The target was a DUF7793 domain-containing protein from Flavobacteriaceae.

Target sequence: MTINRGNMIEIGFSKFWTDNGVLYCQFRNENANYKFELDTVKLFIKVIDKLCNGEPMPFLVDSRDFQGVFTREISNLLATSPILVKLRISEAFVLNSIGIKLVITSYKRIYEPITPFCVFSDMEAAKKYCIETKNKFYGSD

Starting minibinder sequence: NNEAEEKFREIYEALMAAAKDLGIDLKDFKRTKLRKIIKEFAKDFGGLSPDQLDRMVDLIKAQ

Backbone model:
């Protein structure tokens, strides 16, 4: 189910919006063993494309409430999507589990070595990273 | 077999590389917590058997 509330779009329990030139992706799930289907992730990509509207942005990915798994196949799709590659200046991941931080860091080494990224436990640190990388990209600093 | 040993080594190498990038020393975790971390990490690589999990814990703690 997709719900549009101004510049925010919901897909299932996950939310996507922009704020101050940062794309926010909040992933959530119904239960602990949920895996995103490929078609759902393709819809996420379309929503991100719509929200960015041609403006490259840092992506802040908040998965603190996500208890499922991003499979290697889904991770590869997100890393290599031509749509996302054009839009994604940087990525900041906000995660609670050290196991998930290790997984994300591992897949980024394999699939997306050029796009800068960092993993955080703290939302404000992640926002700061996004603003700094945005300023660097656009030459404001 | 060869396939299982290749998977074990690939998971070990990927885990150690990710820990290095994050500035995490996996030896600092208690064995039970380290085992859970490895199990969670290995899920995206097809998982590890219980014996392989214990073996990887031993390998990391021996460093």
């Amino acid at each position: 189910m997709t719900i549009n509330r101004g510049n925010m779009i919901e897909i299932g329990f996950s939310k996507f919006w922009t704020d101050n030139g940062v794309l926010y992706c909040q992933f959530r799930n119904e239960n602990a063993n949920y895996k995103f289907e490929l078609d759902t992730v393709k819809l996420f990509i379309k929503v991100i494309d719509k929200l960015c509207n041609g403006e490259p942005m840092p992506f802040l990915v908040d998965s603190r409430d996500f208890q499922g798994v991003f499979t290697r196949e889904i991770s590869n799709l997100l890393a290599t999507s031509p749509i996302l590659v054009k839009l994604r200046i940087s990525e900041a991941f906000v995660l609670n589990s050290i196991g998930i931080k290790l997984v994300i860091t591992s897949y980024k080494r394999i699939y997306e070595p050029i796009t800068p990224f960092c993993v955080f436990s703290d939302m404000e640190a992640a926002k700061k990273y996004c603003i700094e990388t945005k300023n660097k990209f656009y030459g404001s600093d | 077999n060869n396939e299982a040993e290749e998977k074990f080594r690939e998971i070990y190498e990927a885990l150690m590389a990710a820990a290095k990038d994050l500035g995490i020393d996996l030896k600092d975790f208690k064995r039970t917590k380290l085992r859970k971390i490895i199990k969670e990490f290995a899920k995206d690589f097809g998982g590890l058997s219980p014996d392989q999990l214990d073996r990887m814990v031993d390998l990391i703690k021996a460093q």

All structures, and every gain, loss or retention of binding, were computed rather than measured.

With p.Leu22Tyr included, the binder was predicted to fall far short of the starting design, which served as the current lead. Leu22, on the binder's first helix, had rested against target Lys101, Leu102, Thr105 and Val119. The tyrosine candidate could not be placed reliably on the target, which suggested that a site fitted to leucine had no room for a longer, rigid ring.

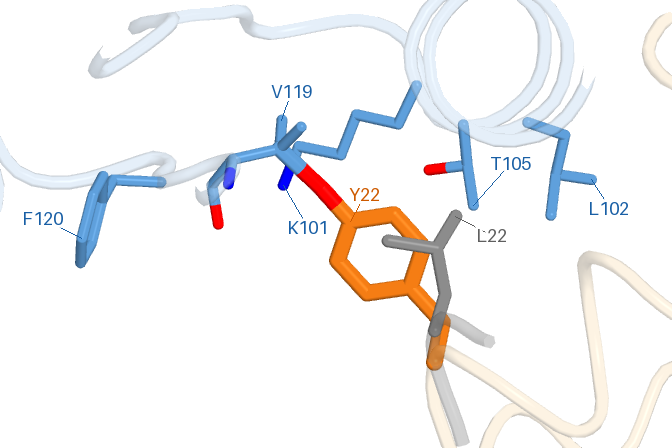
The p.Leu22Tyr site, with the old side chain in gray, the new one in orange, and target residues including Lys101, Leu102, Thr105 and Val119 in blue. These views use one predicted model apiece and draw its polar contacts as dashes; the text follows the consensus of the predictions, so the two can differ.

Where p.Glu40Ser was made, computed affinity was roughly preserved. Glu40, on the binder's second helix, had hydrogen-bonded to target Ser97 and lain against Gly99 and Ile100. The shorter serine only grazed target Ile100 and Val103, while binder Asp44 picked up a contact with target Val69. The glutamate's interactions therefore seemed dispensable or easily offset, but with nothing gained, the current lead stayed.

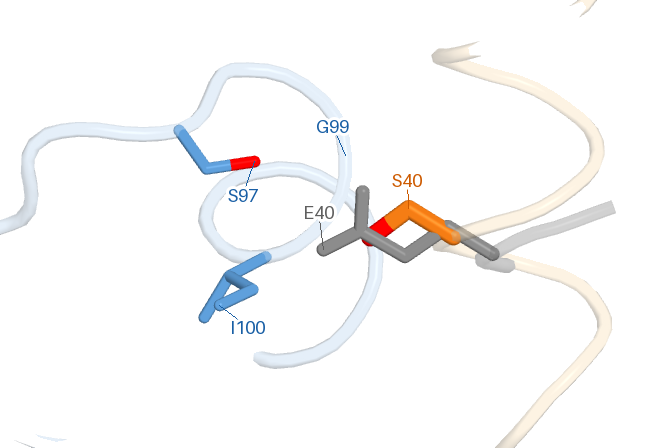
The p.Glu40Ser site with target Ser97, Gly99 and Ile100.

Judged against the current lead, the p.Ala17Tyr + p.Ala18Tyr candidate had a far looser predicted hold on the target. On the first helix, binder Ala17 had only skimmed target Arg109, whereas Ala18 had sat directly against target Leu102 and Thr105. No dependable binding arrangement emerged for the paired tyrosines. Crowding at the closely fitted position 18 was a plausible cause, although neither mutation was tried alone.

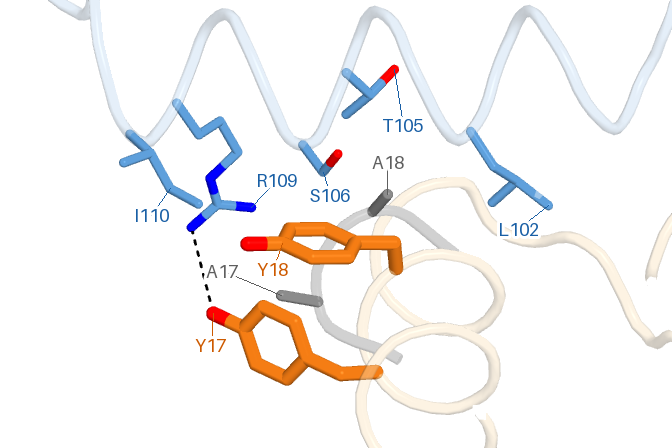
The p.Ala17Tyr + p.Ala18Tyr sites with target Leu102, Thr105, Ser106, Arg109 and Ile110.

Predicted affinity for the p.Phe41Leu candidate went down. From the binder's second helix, Phe41 had spread its ring across target Leu102, Val103 and Ser106. Leucine kept the position hydrophobic, yet the binder's placement became uncertain. The reach and flat face of the ring probably mattered as well as its nonpolar character.

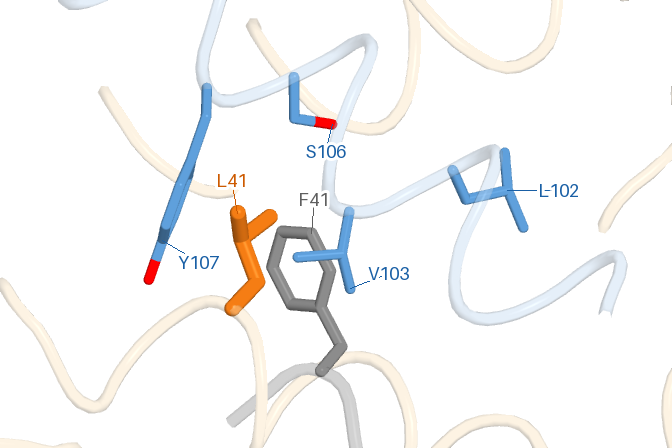
The p.Phe41Leu site with target Leu102, Val103, Ser106 and Tyr107.

According to the prediction, the p.Leu26Tyr + p.Glu40Asn candidate bound far worse than the current lead. Leu26, in the binder's loop, had made only glancing contact with target Leu102, and Glu40 had engaged target Ser97, Gly99 and Ile100. The new complex was too uncertain to interpret. Since serine had been tolerated at position 40, the bulky loop tyrosine was a reasonable suspect, but asparagine could have carried a cost of its own.

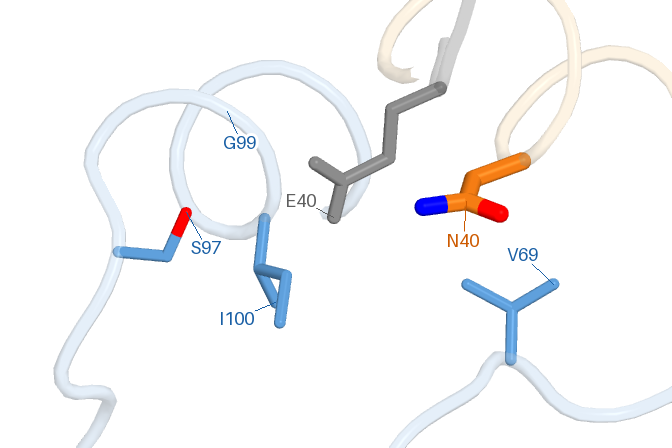
The p.Glu40Asn site with target Val69, Ser97, Gly99 and Ile100.

Modeling suggested that, upon p.Leu15Tyr + p.Asp44Tyr, the binder lost affinity for the target. Its first-helix Leu15 had leaned on target Leu102, while its second-helix Asp44 had just reached target Val69, Arg72 and Val103. The candidate had no trustworthy docked position. Either large ring might have obstructed the fit, and their effects could not be separated.

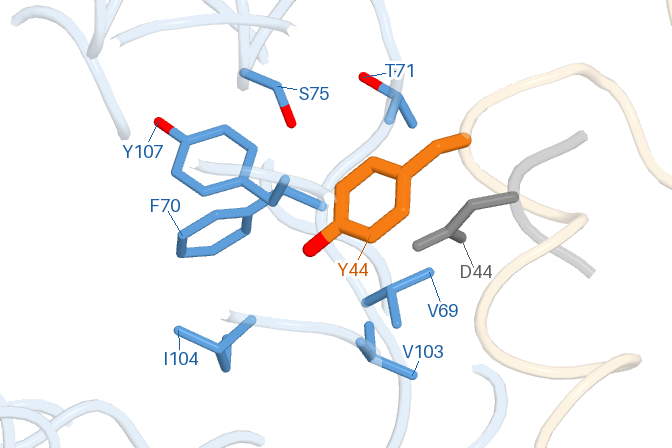
The p.Asp44Tyr site with target residues including Val69, Phe70, Val103 and Tyr107.

As long as it carried p.Ala19Val, the binder was expected to underperform the current lead. Ala19, on its first helix, had scarcely met target Leu102, and the valine candidate yielded no reliable complex, so the contacts did little to explain the loss. Valine branches close to the backbone and favors helices less than alanine does, so it may have disturbed the binder's own structure.

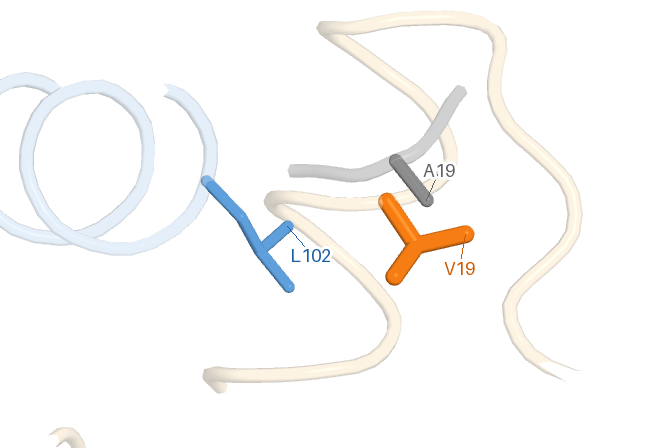
The p.Ala19Val site with target Leu102.

Where p.Ala19Val + p.Asp21Asn was introduced, modeled affinity dropped steeply. Asp21, on the binder's first helix, had formed a salt bridge with target Arg109, and asparagine offered a similar shape without the charge. Again the binder could not be positioned with confidence. The loss exceeded that for the valine alone, which suggested that the charge pair was worth keeping.

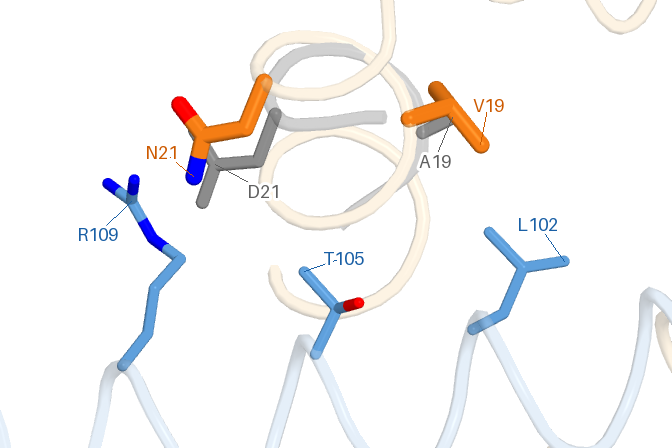
The p.Ala19Val + p.Asp21Asn candidate laid onto the earlier design's pose, with target Leu102, Thr105 and Arg109.

Compared with the current lead, the p.Ala14Leu candidate held the target more firmly in the prediction. Ala14, on the binder's first helix, had hardly reached target Ser106. Leu14 made a backbone hydrogen bond to that serine and settled against target Ile110, and binder Asp44 gained contact with target Val103. The longer hydrophobic side chain appeared to cover a part of the target helix that alanine had left open. This candidate became the current lead, and Leu14 was carried forward.

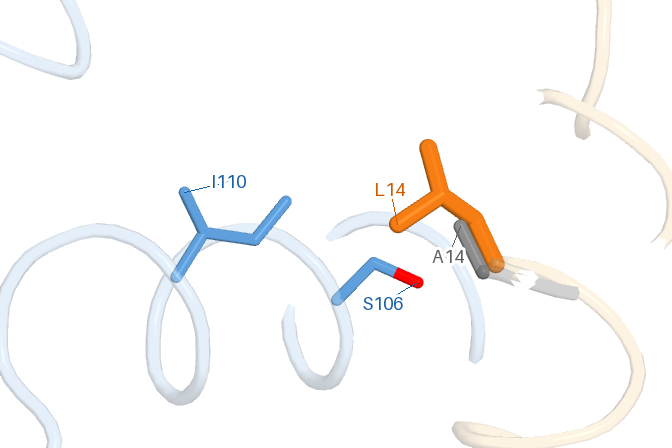
The p.Ala14Leu site with target Ser106 and Ile110.

Predicted affinity for the p.Asp44Leu candidate stayed about the same. Binder Asp44 had lain against target Val103, whereas the leucine merely brushed target Phe70 and Val103. A hydrophobic side chain near hydrophobic neighbors apparently added little without a close fit, and the mutation was not kept.

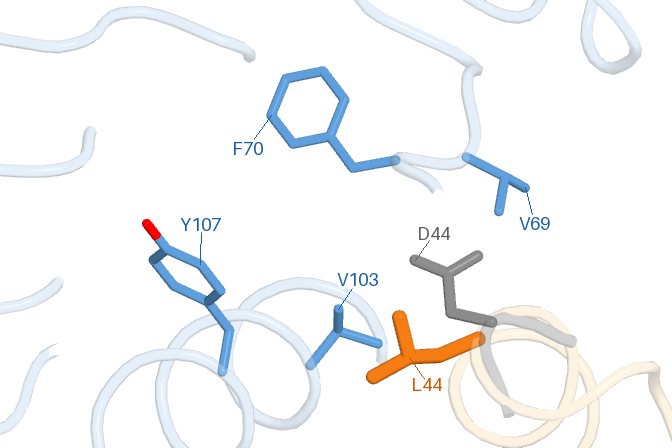
The p.Asp44Leu site with target Val69, Phe70, Val103 and Tyr107.

According to the calculation, the p.Ile37His candidate bound much more weakly than the current lead. Ile37, on the binder's second helix, had made a nonpolar contact with target Ile98. With histidine there, no convincing bound structure was obtained. A polar ring was probably a poor partner for the target's isoleucine, whose side chain could offer it no hydrogen bonds.

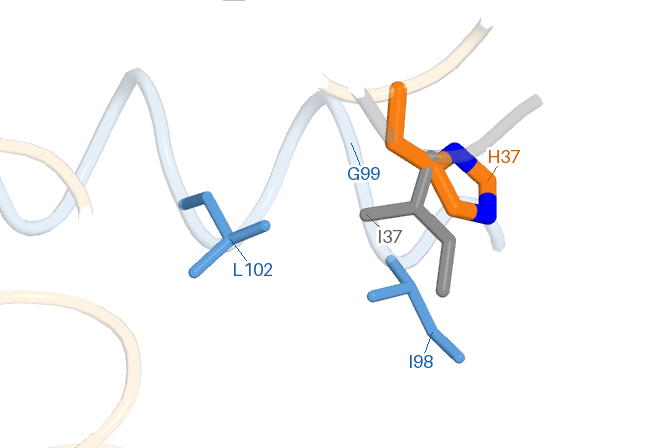
The p.Ile37His site with target Ile98, Gly99 and Leu102.

Modeling indicated that, upon p.Asp21Gly + p.Phe29Ser, the binder lost a great deal of affinity. Its Asp21 had touched target Thr105 and paired with Arg109, while its loop residue Phe29 had covered target Ile98. The candidate lacked both the charge and the ring, and its position on the target was unresolved. Glycine might also have loosened the first helix, but the loss could not be assigned to either mutation.

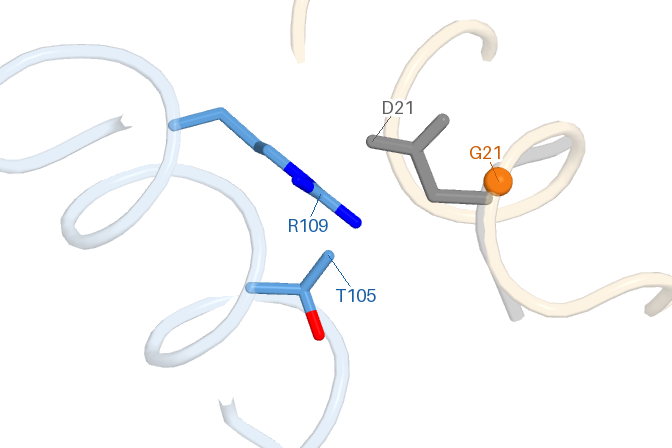
The p.Asp21Gly site, with the candidate laid onto the earlier design's pose beside target Thr105 and Arg109.

With p.Leu15Tyr + p.Phe41Met included, the binder was predicted to trail the current lead by a wide margin. Leu15 and Phe41 had converged on target Leu102 from the binder's two helices, with Phe41 also meeting target Val103 and Ser106. No reliable contacts could be read for the replacements. Adding bulk on one side while trading a rigid ring for a flexible chain on the other may have spoiled this shared site, though the individual contributions remained unknown.

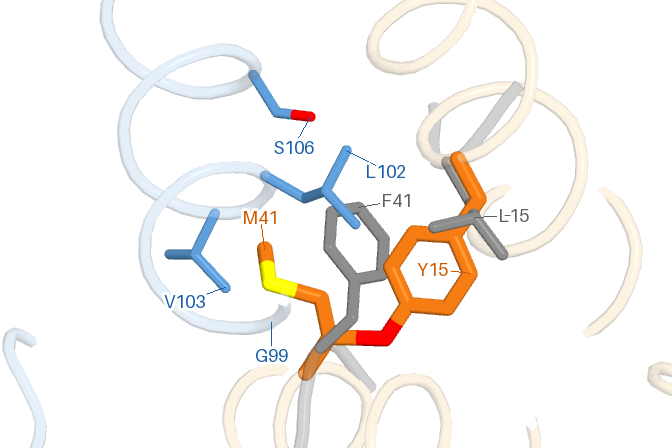
The p.Leu15Tyr + p.Phe41Met candidate laid onto the earlier design's pose, with target Gly99, Leu102, Val103 and Ser106.

Where p.Asp44His + p.Phe45Glu was made, predicted affinity climbed. On the binder's second helix, Asp44 had met target Val103, but His44 nestled against Val69, Ile100 and Val103 and made a backbone hydrogen bond to Tyr107. Binder position 45 exchanged its contact with target Tyr107 for a salt bridge to Arg72, and binder Ala18 gained contact with target Ser106. Either the histidine's broader fit or the new charge pair could have explained the gain. Both mutations passed into the current lead.

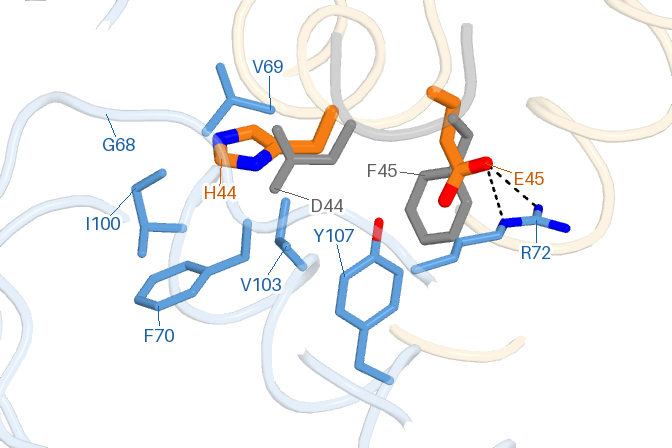
The p.Asp44His + p.Phe45Glu sites with target residues including Val69, Arg72, Ile100, Val103 and Tyr107.

Judged against that new lead, the p.Glu45Phe candidate had a still firmer modeled hold. Restoring the binder's phenylalanine gave up the salt bridge to target Arg72 and put the ring against target Ser106 and Tyr107, while binder Ala18 lost its contact with Ser106. Aromatic packing seemed more valuable here than the charge pair. The candidate differed from the earlier Leu14 lead only by His44, which identified the histidine as the helpful member of the preceding pair. It became the current lead, carrying Leu14, His44 and Phe45.

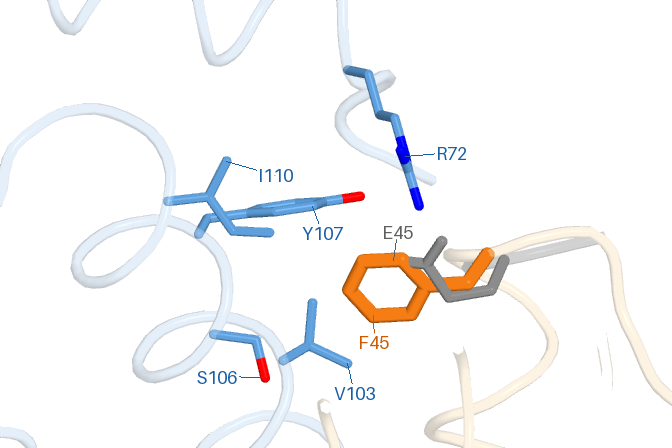
The p.Glu45Phe site with target Arg72, Val103, Ser106, Tyr107 and Ile110.

Predicted affinity for the p.Leu14Thr candidate fell. Binder Leu14 had provided the backbone hydrogen bond to target Ser106 and the packing against Ile110, but threonine only grazed those residues. Binder Leu22 also lost contact with target Val119. Like alanine, threonine was probably too short to cover this end of the site, and leucine was retained.

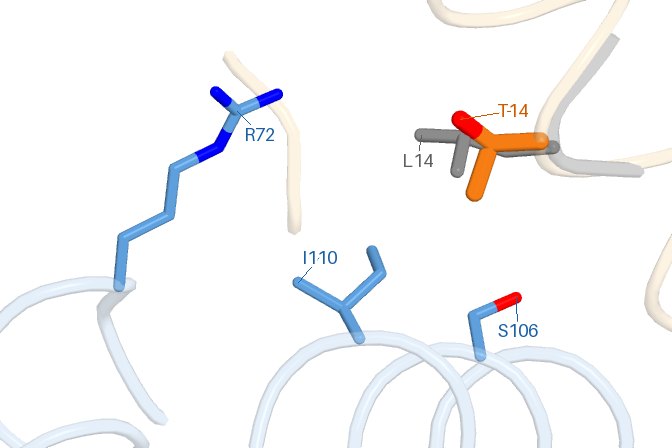
The p.Leu14Thr site with target Arg72, Ser106 and Ile110.

According to the prediction, p.Phe41Leu, now made alongside Leu14 and His44, left the binder far weaker than the current lead. Phe41 had contacted target Leu102, Val103 and Ser106, whereas Leu41 met Ser106 and Tyr107, and the whole binder shifted. Its Leu14, Ala18 and Ile24 gained contacts with target Arg109, Ser106 and Ile98, respectively, while its Ala18, Leu22 and Ile37 lost theirs with target Leu102, Val119 and Ile98. With leucine unfavorable in both backgrounds, the phenylalanine appeared to keep the wider interface aligned.

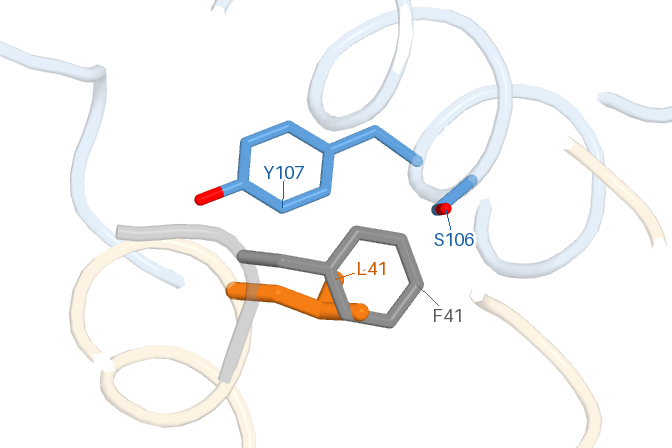
The p.Phe41Leu site, with the old binder laid onto the new pose beside target Ser106 and Tyr107.

Modeling suggested that, upon p.Phe29Trp + p.Glu40Thr, the binder suffered a large loss of affinity. In its loop, Trp29 kept the contact with target Ile98 and added Gly99, but Thr40 made no lasting contact to replace those of Glu40 with target Ser97, Gly99 and Ile100. Binder Ile24 took over from Ile37 against target Ile98, and binder Lys43 lost contact with target Val69. Binder His44 now lay against target Tyr107 but lost its backbone hydrogen bond to it. The larger loop ring may have displaced the second helix, although the threonine could not be ruled out. Neither mutation was kept.

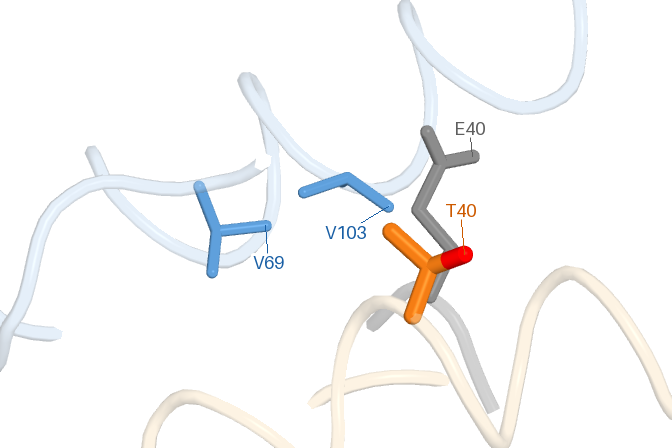
The p.Glu40Thr site, with the old binder laid onto the new pose beside target Val69 and Val103.

The best design overall was the starting sequence with p.Ala14Leu + p.Asp44His, and it was predicted to bind far better than the start.

Final minibinder sequence: NNEAEEKFREIYELLMAAAKDLGIDLKDFKRTKLRKIIKEFAKHFGGLSPDQLDRMVDLIKAQ

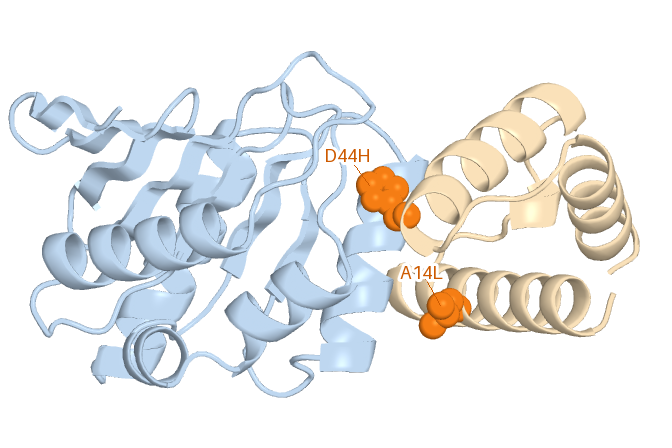
The whole final complex, with the target in pale blue, the binder in pale orange, and the side chains changed by p.Ala14Leu + p.Asp44His as orange spheres.

Taken together, the predictions favored a closely fitted, mostly hydrophobic cover over the target helix running from Ile98 to Ile110. At its center, binder Leu15, a small Ala18, Leu22 and an aromatic Phe41 surrounded target Leu102. Nonpolar Phe29 and Ile37 on the binder covered target Ile98 at one end, and a leucine at binder position 14 reached target Ile110 at the other. On the second helix, histidine was preferred at position 44, where it spanned target Val69, Ile100 and Val103, and phenylalanine was preferred to glutamate at position 45, beside target Ser106 and Tyr107.

Around that core, the predictions favored keeping a negative charge at binder position 21, opposite target Arg109. The final model also paired binder Glu10 with target Arg72 and hydrogen-bonded binder Lys43 to the backbone of target Ala32 and Gln67, though neither binder position was varied. Position 40 was less demanding, at least toward serine. The changes to avoid, as computed, were tyrosine's bulk at 22, valine's branching at 19, a polar ring at 37, a short side chain at 14 and loss of the aromatic ring at 41. Larger rings at 15, 17, 18, 26 and 29 also warranted caution, though they had been disfavored only in combination with other mutations.